# Side-chain replacements in a minibinder against a Xenorhabdus peptidase A2 domain-containing protein

The surface this binder covers consists of an exposed β-strand edge, a neighbouring patch of hydrophobic side chains, and a rim of loops and helix bearing acidic residues. It belongs to a peptidase A2 domain-containing protein from Xenorhabdus, and the sequence shown may be a single domain of that protein.

Target sequence: MTITDHLKELPDGYRWQSIPFTLTRNGIEISVLSGNKKINRMVIDTGASHTILFTRSTEGCAELSQRCPKKTIVAPDGVKLSAFIYQSPNEQIDFDGLLGDDFLSNRVLIISKDRLLISLPNNS

Starting minibinder, 90 residues: SRNYFIIIIIENDDDEEVRITKTPDSIIAETDDGNTLVIYRKDKKLYVLADNEFLESLLEEVEDGEMTVEDIISRFGFRILLSLILKLLQ

Backbone model:
């Protein structure tokens, strides 16, 4: 199935990119880059105001604030995000972090069983 | 400006579609057949409208406590998205 087979047309005014993804019990998981390292289980989370990477080390903050350590990551469309490094709240979390509103704002996402399309940022 | 939107469109193989629109003050989930769930803030109050049992059940999955309106809008958006993904794409 392709997006053009499912939708009659993509919404006007956007440029689109197909993103590799996995559907899990956590939702939509995609990969990002931190330097030359790939981080594979980032959950798209409309409930998160900021992008977050989980860590088990004490280098992460226990409470989110502007003082949290930060790391630059690169989303699949090339957008750079400043992710907060946050201590994992419990050992049951089996994903690497959250992609929040800093990634999602002013975007359209189209998701089906085998396709994730995301609109590219437009500064016009 | 602090105005923004997030739009997520979920489509399955049977041409069923749900559109979720989130802004700072609102969440709207709309199905192909016109059923809606609307959560919005007005005058420091939260208003909730739902058209059918499926959309109302998404609201009941969220533990209601002493959440701010902003927290409710953020977490309902995610719970609605996750529930729709699980229903439509699995």
């Amino acid at each position: 199935m392709t997006i053009t087979d499912h939708l009659k047309e993509l919404p006007d005014g956007y440029r689109w990119q197909s993103i590799p993804f996995t559907l899990t019990r956590n939702g939509i998981e995609i990969s990002v880059l931190s330097g030359n390292k790939k981080i594979n289980r980032m959950v798209i989370d409309t409930g998160a105001s900021h992008t977050i990477l989980f860590t088990r080390s004490t280098e992460g903050c226990a409470e989110l604030s502007q003082r949290c350590p930060k790391k630059t990551i690169v989303a699949p469309d090339g957008v750079k995000l400043s992710a907060f490094i946050y201590q994992s709240p419990n050992e049951q979390i089996d994903f690497d972090g959250l992609l929040g509103d800093d990634f999602l704002s002013n975007r359209v996402l189209i998701i089906s069983k085998d396709r994730l399309l995301i609109s590219l940022p437009n500064n016009s | 400006s602090r105005n923004y939107f997030i739009i997520i469109i979920i489509e399955n193989d049977d041409d069923e579609e749900v559109r979720i629109t989130k802004t700072p003050d609102s969440i709207i989930a709309e199905t192909d057949d016109g059923n809606t769930l609307v959560i919005y803030r007005k005058d420091k109050k939260l208003y909730v409208l739902a058209d059918n049992e499926f959309l109302e059940s998404l609201l009941e999955e969220v533990e209601d406590g002493e959440m701010t309106v902003e927290d409710i809008i953020s977490r309902f958006g995610f719970r609605i998205l996750l529930s729709l993904i699980l229903k439509l794409l699995q």

The binder's first strand pairs with the target's edge, with I7 and I9 making backbone hydrogen bonds along target R107, L109 and I111. Its second helix lies against target L23, I28, D45 and G47, while binder Y4 and K22 engage target D101.

All structures and binding effects here come from computation and would need to be checked by experiment. Each variant carries one replacement in the binder and is compared with the reference, the best design so far, which is initially the starting design.

## F78Y

F78Y is expected to reduce affinity greatly. In the reference, F78 on the second helix rests against target D45. Tyrosine adds only a hydroxyl, yet the variant cannot be placed reliably on the target. The site may lack the room or the hydrogen-bond partner that this group needs.

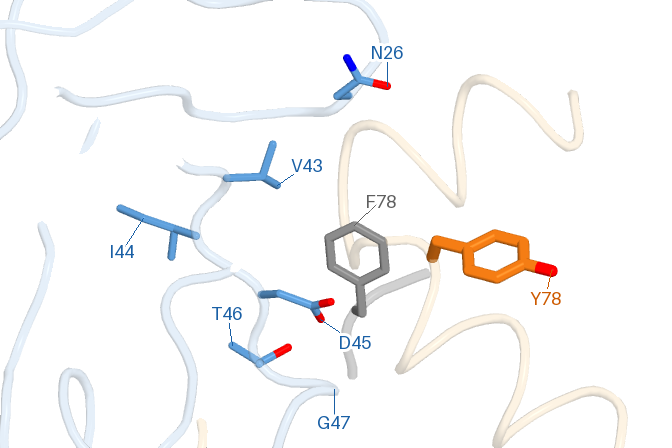
F78Y overlaid on the reference pose near target V43, I44 and D45, with the old side chain gray, the new one orange and target residues blue. Dashes in these pictures mark polar contacts in a single prediction; some don't hold up in repeat predictions, and the text doesn't count them.

## I10L

Predicted binding is much weaker with I10L. I10 sits in the pairing strand and contacts target I111, whereas the leucine variant has no dependable binding geometry. Isoleucine branches at its β-carbon, a shape that favors strands, so moving the branch may unsettle the pairing.

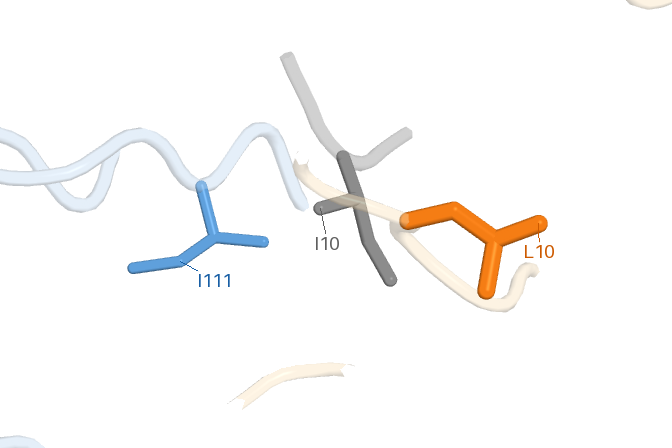
I10L overlaid on the reference pose beside target I111.

## I9M

I9M is predicted to be very harmful. I9 makes backbone hydrogen bonds with target L109 and I111 and lays its side chain against I110. With methionine, the binder's placement becomes uncertain. A flexible side chain may brace these paired strands less well than compact isoleucine.

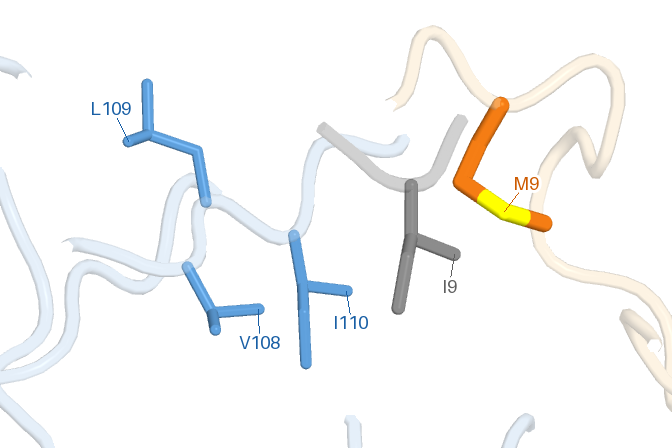
I9M overlaid on the reference pose with target V108, L109 and I110.

## E16D

Predicted affinity is far lower with E16D. E16, on the second strand, has no persistent target contact, yet shortening it leaves no convincing complex. The contacts do not explain this, although aspartate's poor fit to strands could contribute.

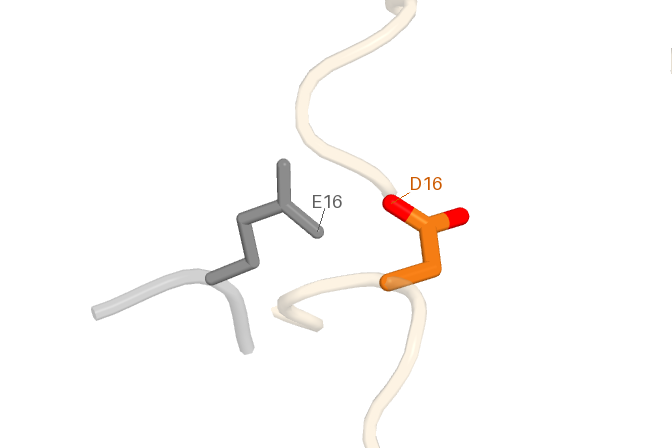
E16D overlaid on the reference pose, with no target residue close enough to draw.

## S74E

S74E makes predicted binding much weaker. The small serine on the second helix lies against target G47, and the glutamate variant finds no well-defined position. A longer, negative side chain may crowd this loop or be repelled by nearby target D45.

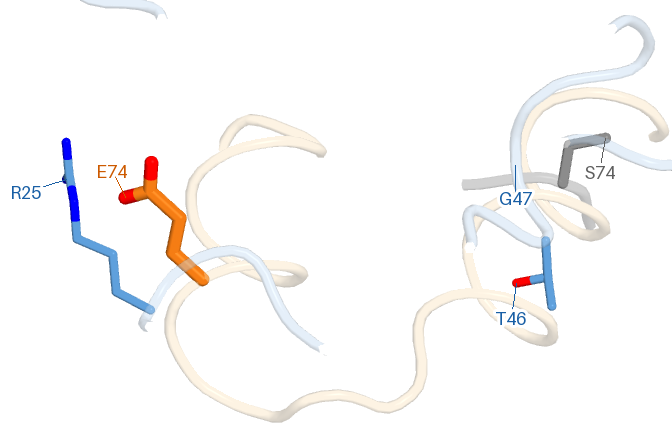
S74E overlaid on the reference pose near target R25, T46 and G47.

## I10M

I10M is expected to reduce affinity sharply. The reference's contact between I10 and target I111 gives way to an uncertain arrangement of the chains. Since leucine and methionine are both hydrophobic, their shared outcome suggests that isoleucine's shape matters here.

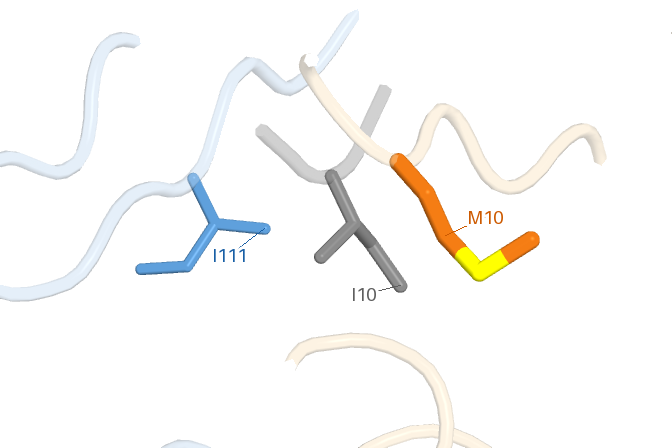
I10M overlaid on the reference pose next to target I111.

## E17V

E17V is expected to enhance affinity greatly. E17, on the second strand, only grazes target L7, and valine makes no lasting target contact. Elsewhere, binder F78 gains a contact with target V43. The benefit is probably indirect, perhaps because β-branched valine steadies the binder's sheet. This variant becomes the reference.

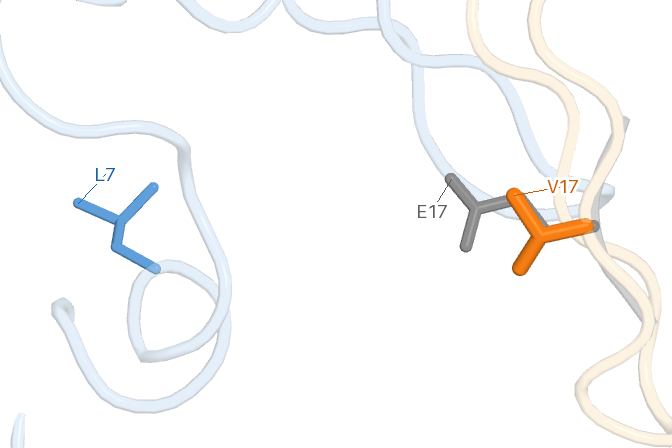
E17V with target L7.

## I73F

Predicted affinity is higher when I73F is added. Neither residue at this second-helix position touches the target consistently, but other contacts change. Binder Y4 and I6 gain packing against target D101, and K22 gains a hydrogen bond to the backbone of target T46. Meanwhile, binder F78 loses its contact with target V43 and a backbone hydrogen bond to T46.

The larger ring may adjust the binder's internal packing, giving a favorable trade overall. The reference now carries E17V+I73F.

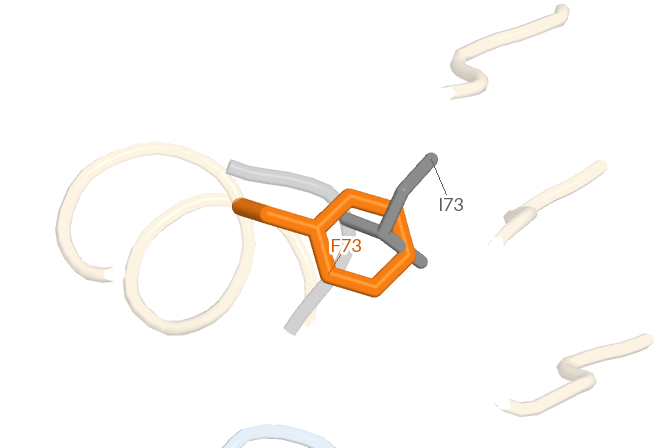
I73F, with no target residue near enough to show.

## I8M

I8M is predicted to be strongly harmful. I8 in the pairing strand touches target L109, while the methionine variant has no trustworthy docked arrangement. As at positions 9 and 10, losing β-branching is a plausible cause.

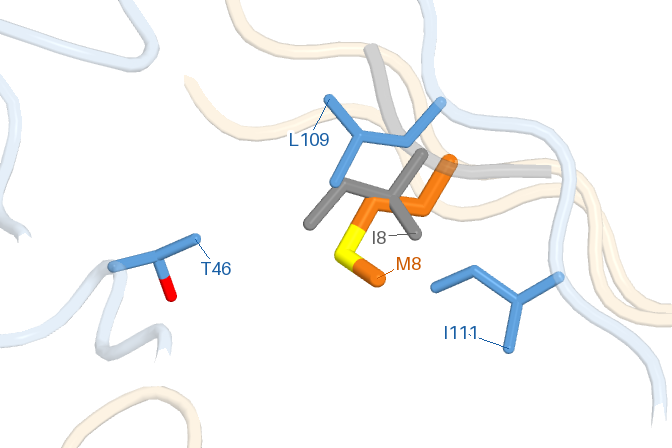
I8M with target T46, L109 and I111.

## I85P

With I85P, predicted binding is far weaker. I85 extends from the second helix to target I28 and I111, and with proline the binding mode is unresolved. Proline lacks the backbone NH used in helical hydrogen bonds, so it probably distorts the helix as well as removing hydrophobic bulk.

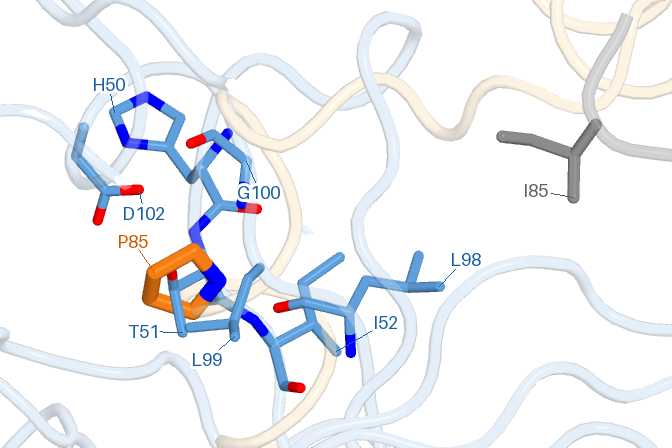
I85P overlaid on the reference pose, with target residues including H50, I52, L98 and L99.

## L81Q

L81Q lowers predicted affinity substantially. L81 on the second helix meets target I44, but the glutamine variant cannot be positioned with confidence. A polar amide is costly to remove from water, and this hydrophobic neighbour probably offers little in return.

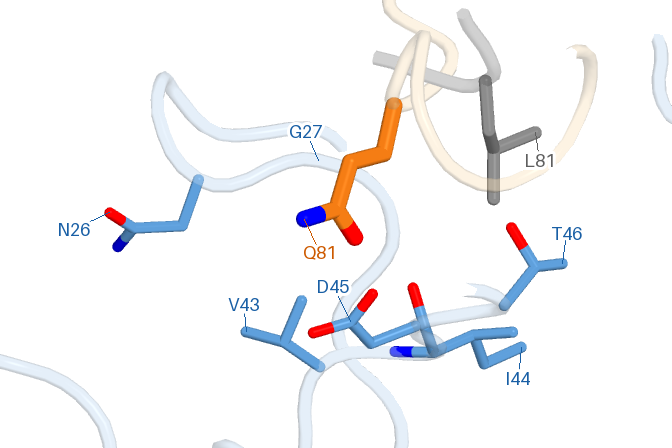
L81Q near target N26, V43 and I44.

## F5R

F5R is predicted to be helpful. In the loop before the first strand, F5 hydrogen-bonds to target N106 through its backbone and also packs against it. Arginine keeps the hydrogen bonds and gives up the packing, while binder I6 gains a contact with target S105.

The ring thus appears dispensable, and a charged side chain may suit this polar rim better, although no new salt bridge appears. The reference becomes F5R+E17V+I73F.

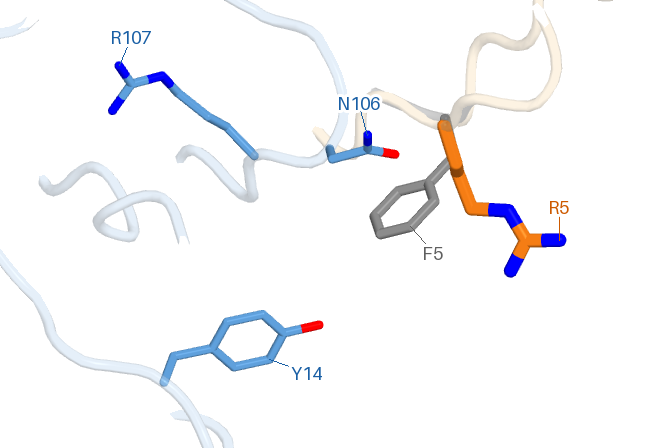
F5R with target Y14, N106 and R107.

## R79G

R79G is expected to reduce affinity markedly. R79 on the second helix has no stable target contact, and glycine only brushes target D45. The binder shifts, losing the hydrogen bonds from S74 to target G47 and from G77 to target T46, along with F78's contact with D45. Glycine's flexibility may loosen the helix that presents these residues.

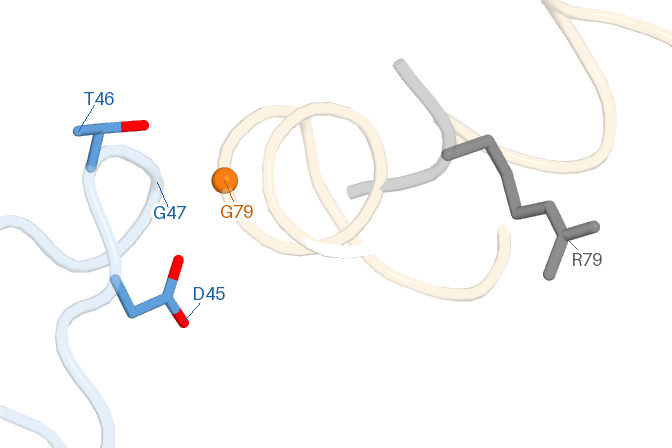
R79G near target D45, T46 and G47, with the reference binder overlaid on the new pose.

## I8R

Predicted affinity is much lower for I8R. In the current reference, I8 lies against target L109 and I111, whereas arginine leaves no reliable complex. Charge probably suits this hydrophobic patch poorly, and the methionine result suggests that shape counts too.

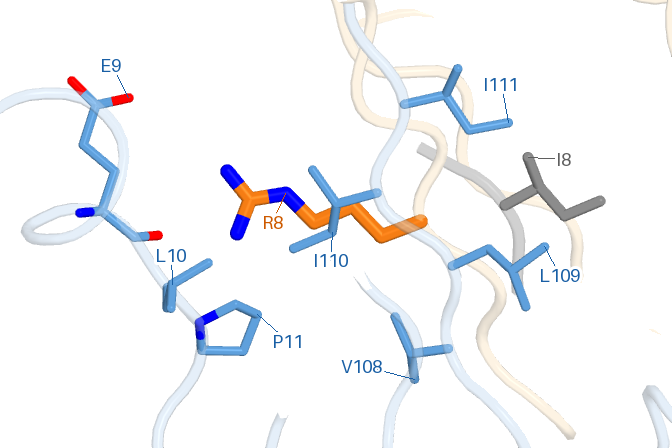
I8R overlaid on the reference pose, with target residues including E9, L109 and I111.

## L81Y

L81Y is predicted to be highly harmful. Tyrosine loses leucine's contact with target I44 and forms no steady substitute. Also lost are the contacts of binder I6 with target S105 and binder L82 with target N26, and G77's hydrogen bond to target T46. Together with L81Q, this suggests a site suited to a medium-sized, nonpolar side chain.

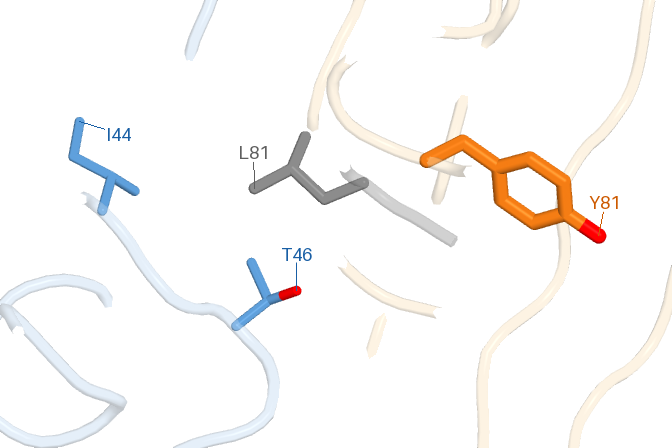
L81Y beside target I44 and T46.

## F76R

Predicted binding is far weaker with F76R. Neither side chain at this second-helix position holds a target contact, but the binder moves. Its I8 leaves target L109, and its S74 and G77 lose their hydrogen bonds to target G47 and T46. Phenylalanine may support the binder's own fold in a way that charged arginine cannot.

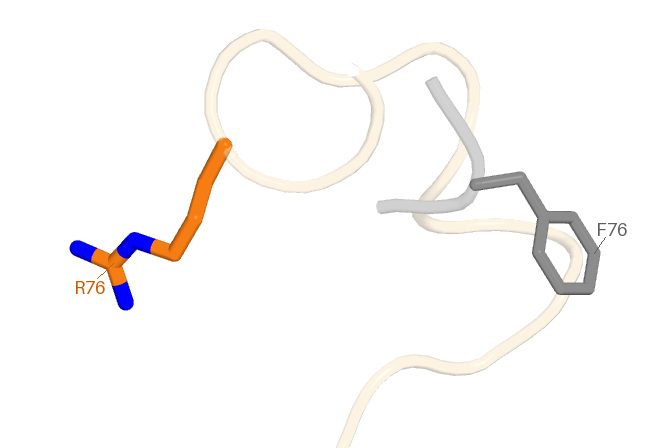
F76R with the reference binder overlaid on the new pose and no target residue close enough to draw.

## The final design: F5R+E17V+I73F

The best design overall carries F5R+E17V+I73F. Its predicted affinity is far higher than that of the starting design, and its interface is modelled with confidence.

Final sequence: SRNYRIIIIIENDDDEVVRITKTPDSIIAETDDGNTLVIYRKDKKLYVLADNEFLESLLEEVEDGEMTVEDIFSRFGFRILLSLILKLLQ

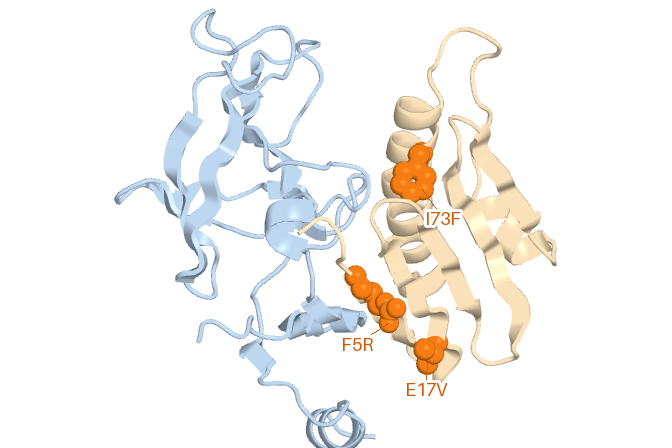
The whole final complex, with the target pale blue, the binder pale orange and the side chains that differ from the start as orange spheres.

## What this target wants from a binder

The predictions favor backbone pairing between binder R5, I7, I9 and E11 and the target stretch from N106 to I111. Isoleucine is preferred at binder positions 8 to 10 over every alternative tried. Polar contacts flank this strand: binder Y4 hydrogen-bonds to target D101, while binder K22 and D13 form salt bridges with target D101 and K113, respectively.

On the second helix, the favored design places small S74 and G77 against the target's T46–G47 loop, phenylalanine at 78 against target D45, and leucine at 81 against target I44. Binder I85 and L89 cover the hydrophobic patch around target L23, I28 and I111.

The predictions argue against flexible or charged side chains in the middle of the pairing strand, added polarity at 76, 78 or 81, glutamate at 74, aspartate at 16, and helix breakers at 79 or 85. The predicted gains come from around the core contacts, with arginine at rim position 5, valine at 17 and phenylalanine at 73, which suggests preserving the central interface while refining the structure that supports it.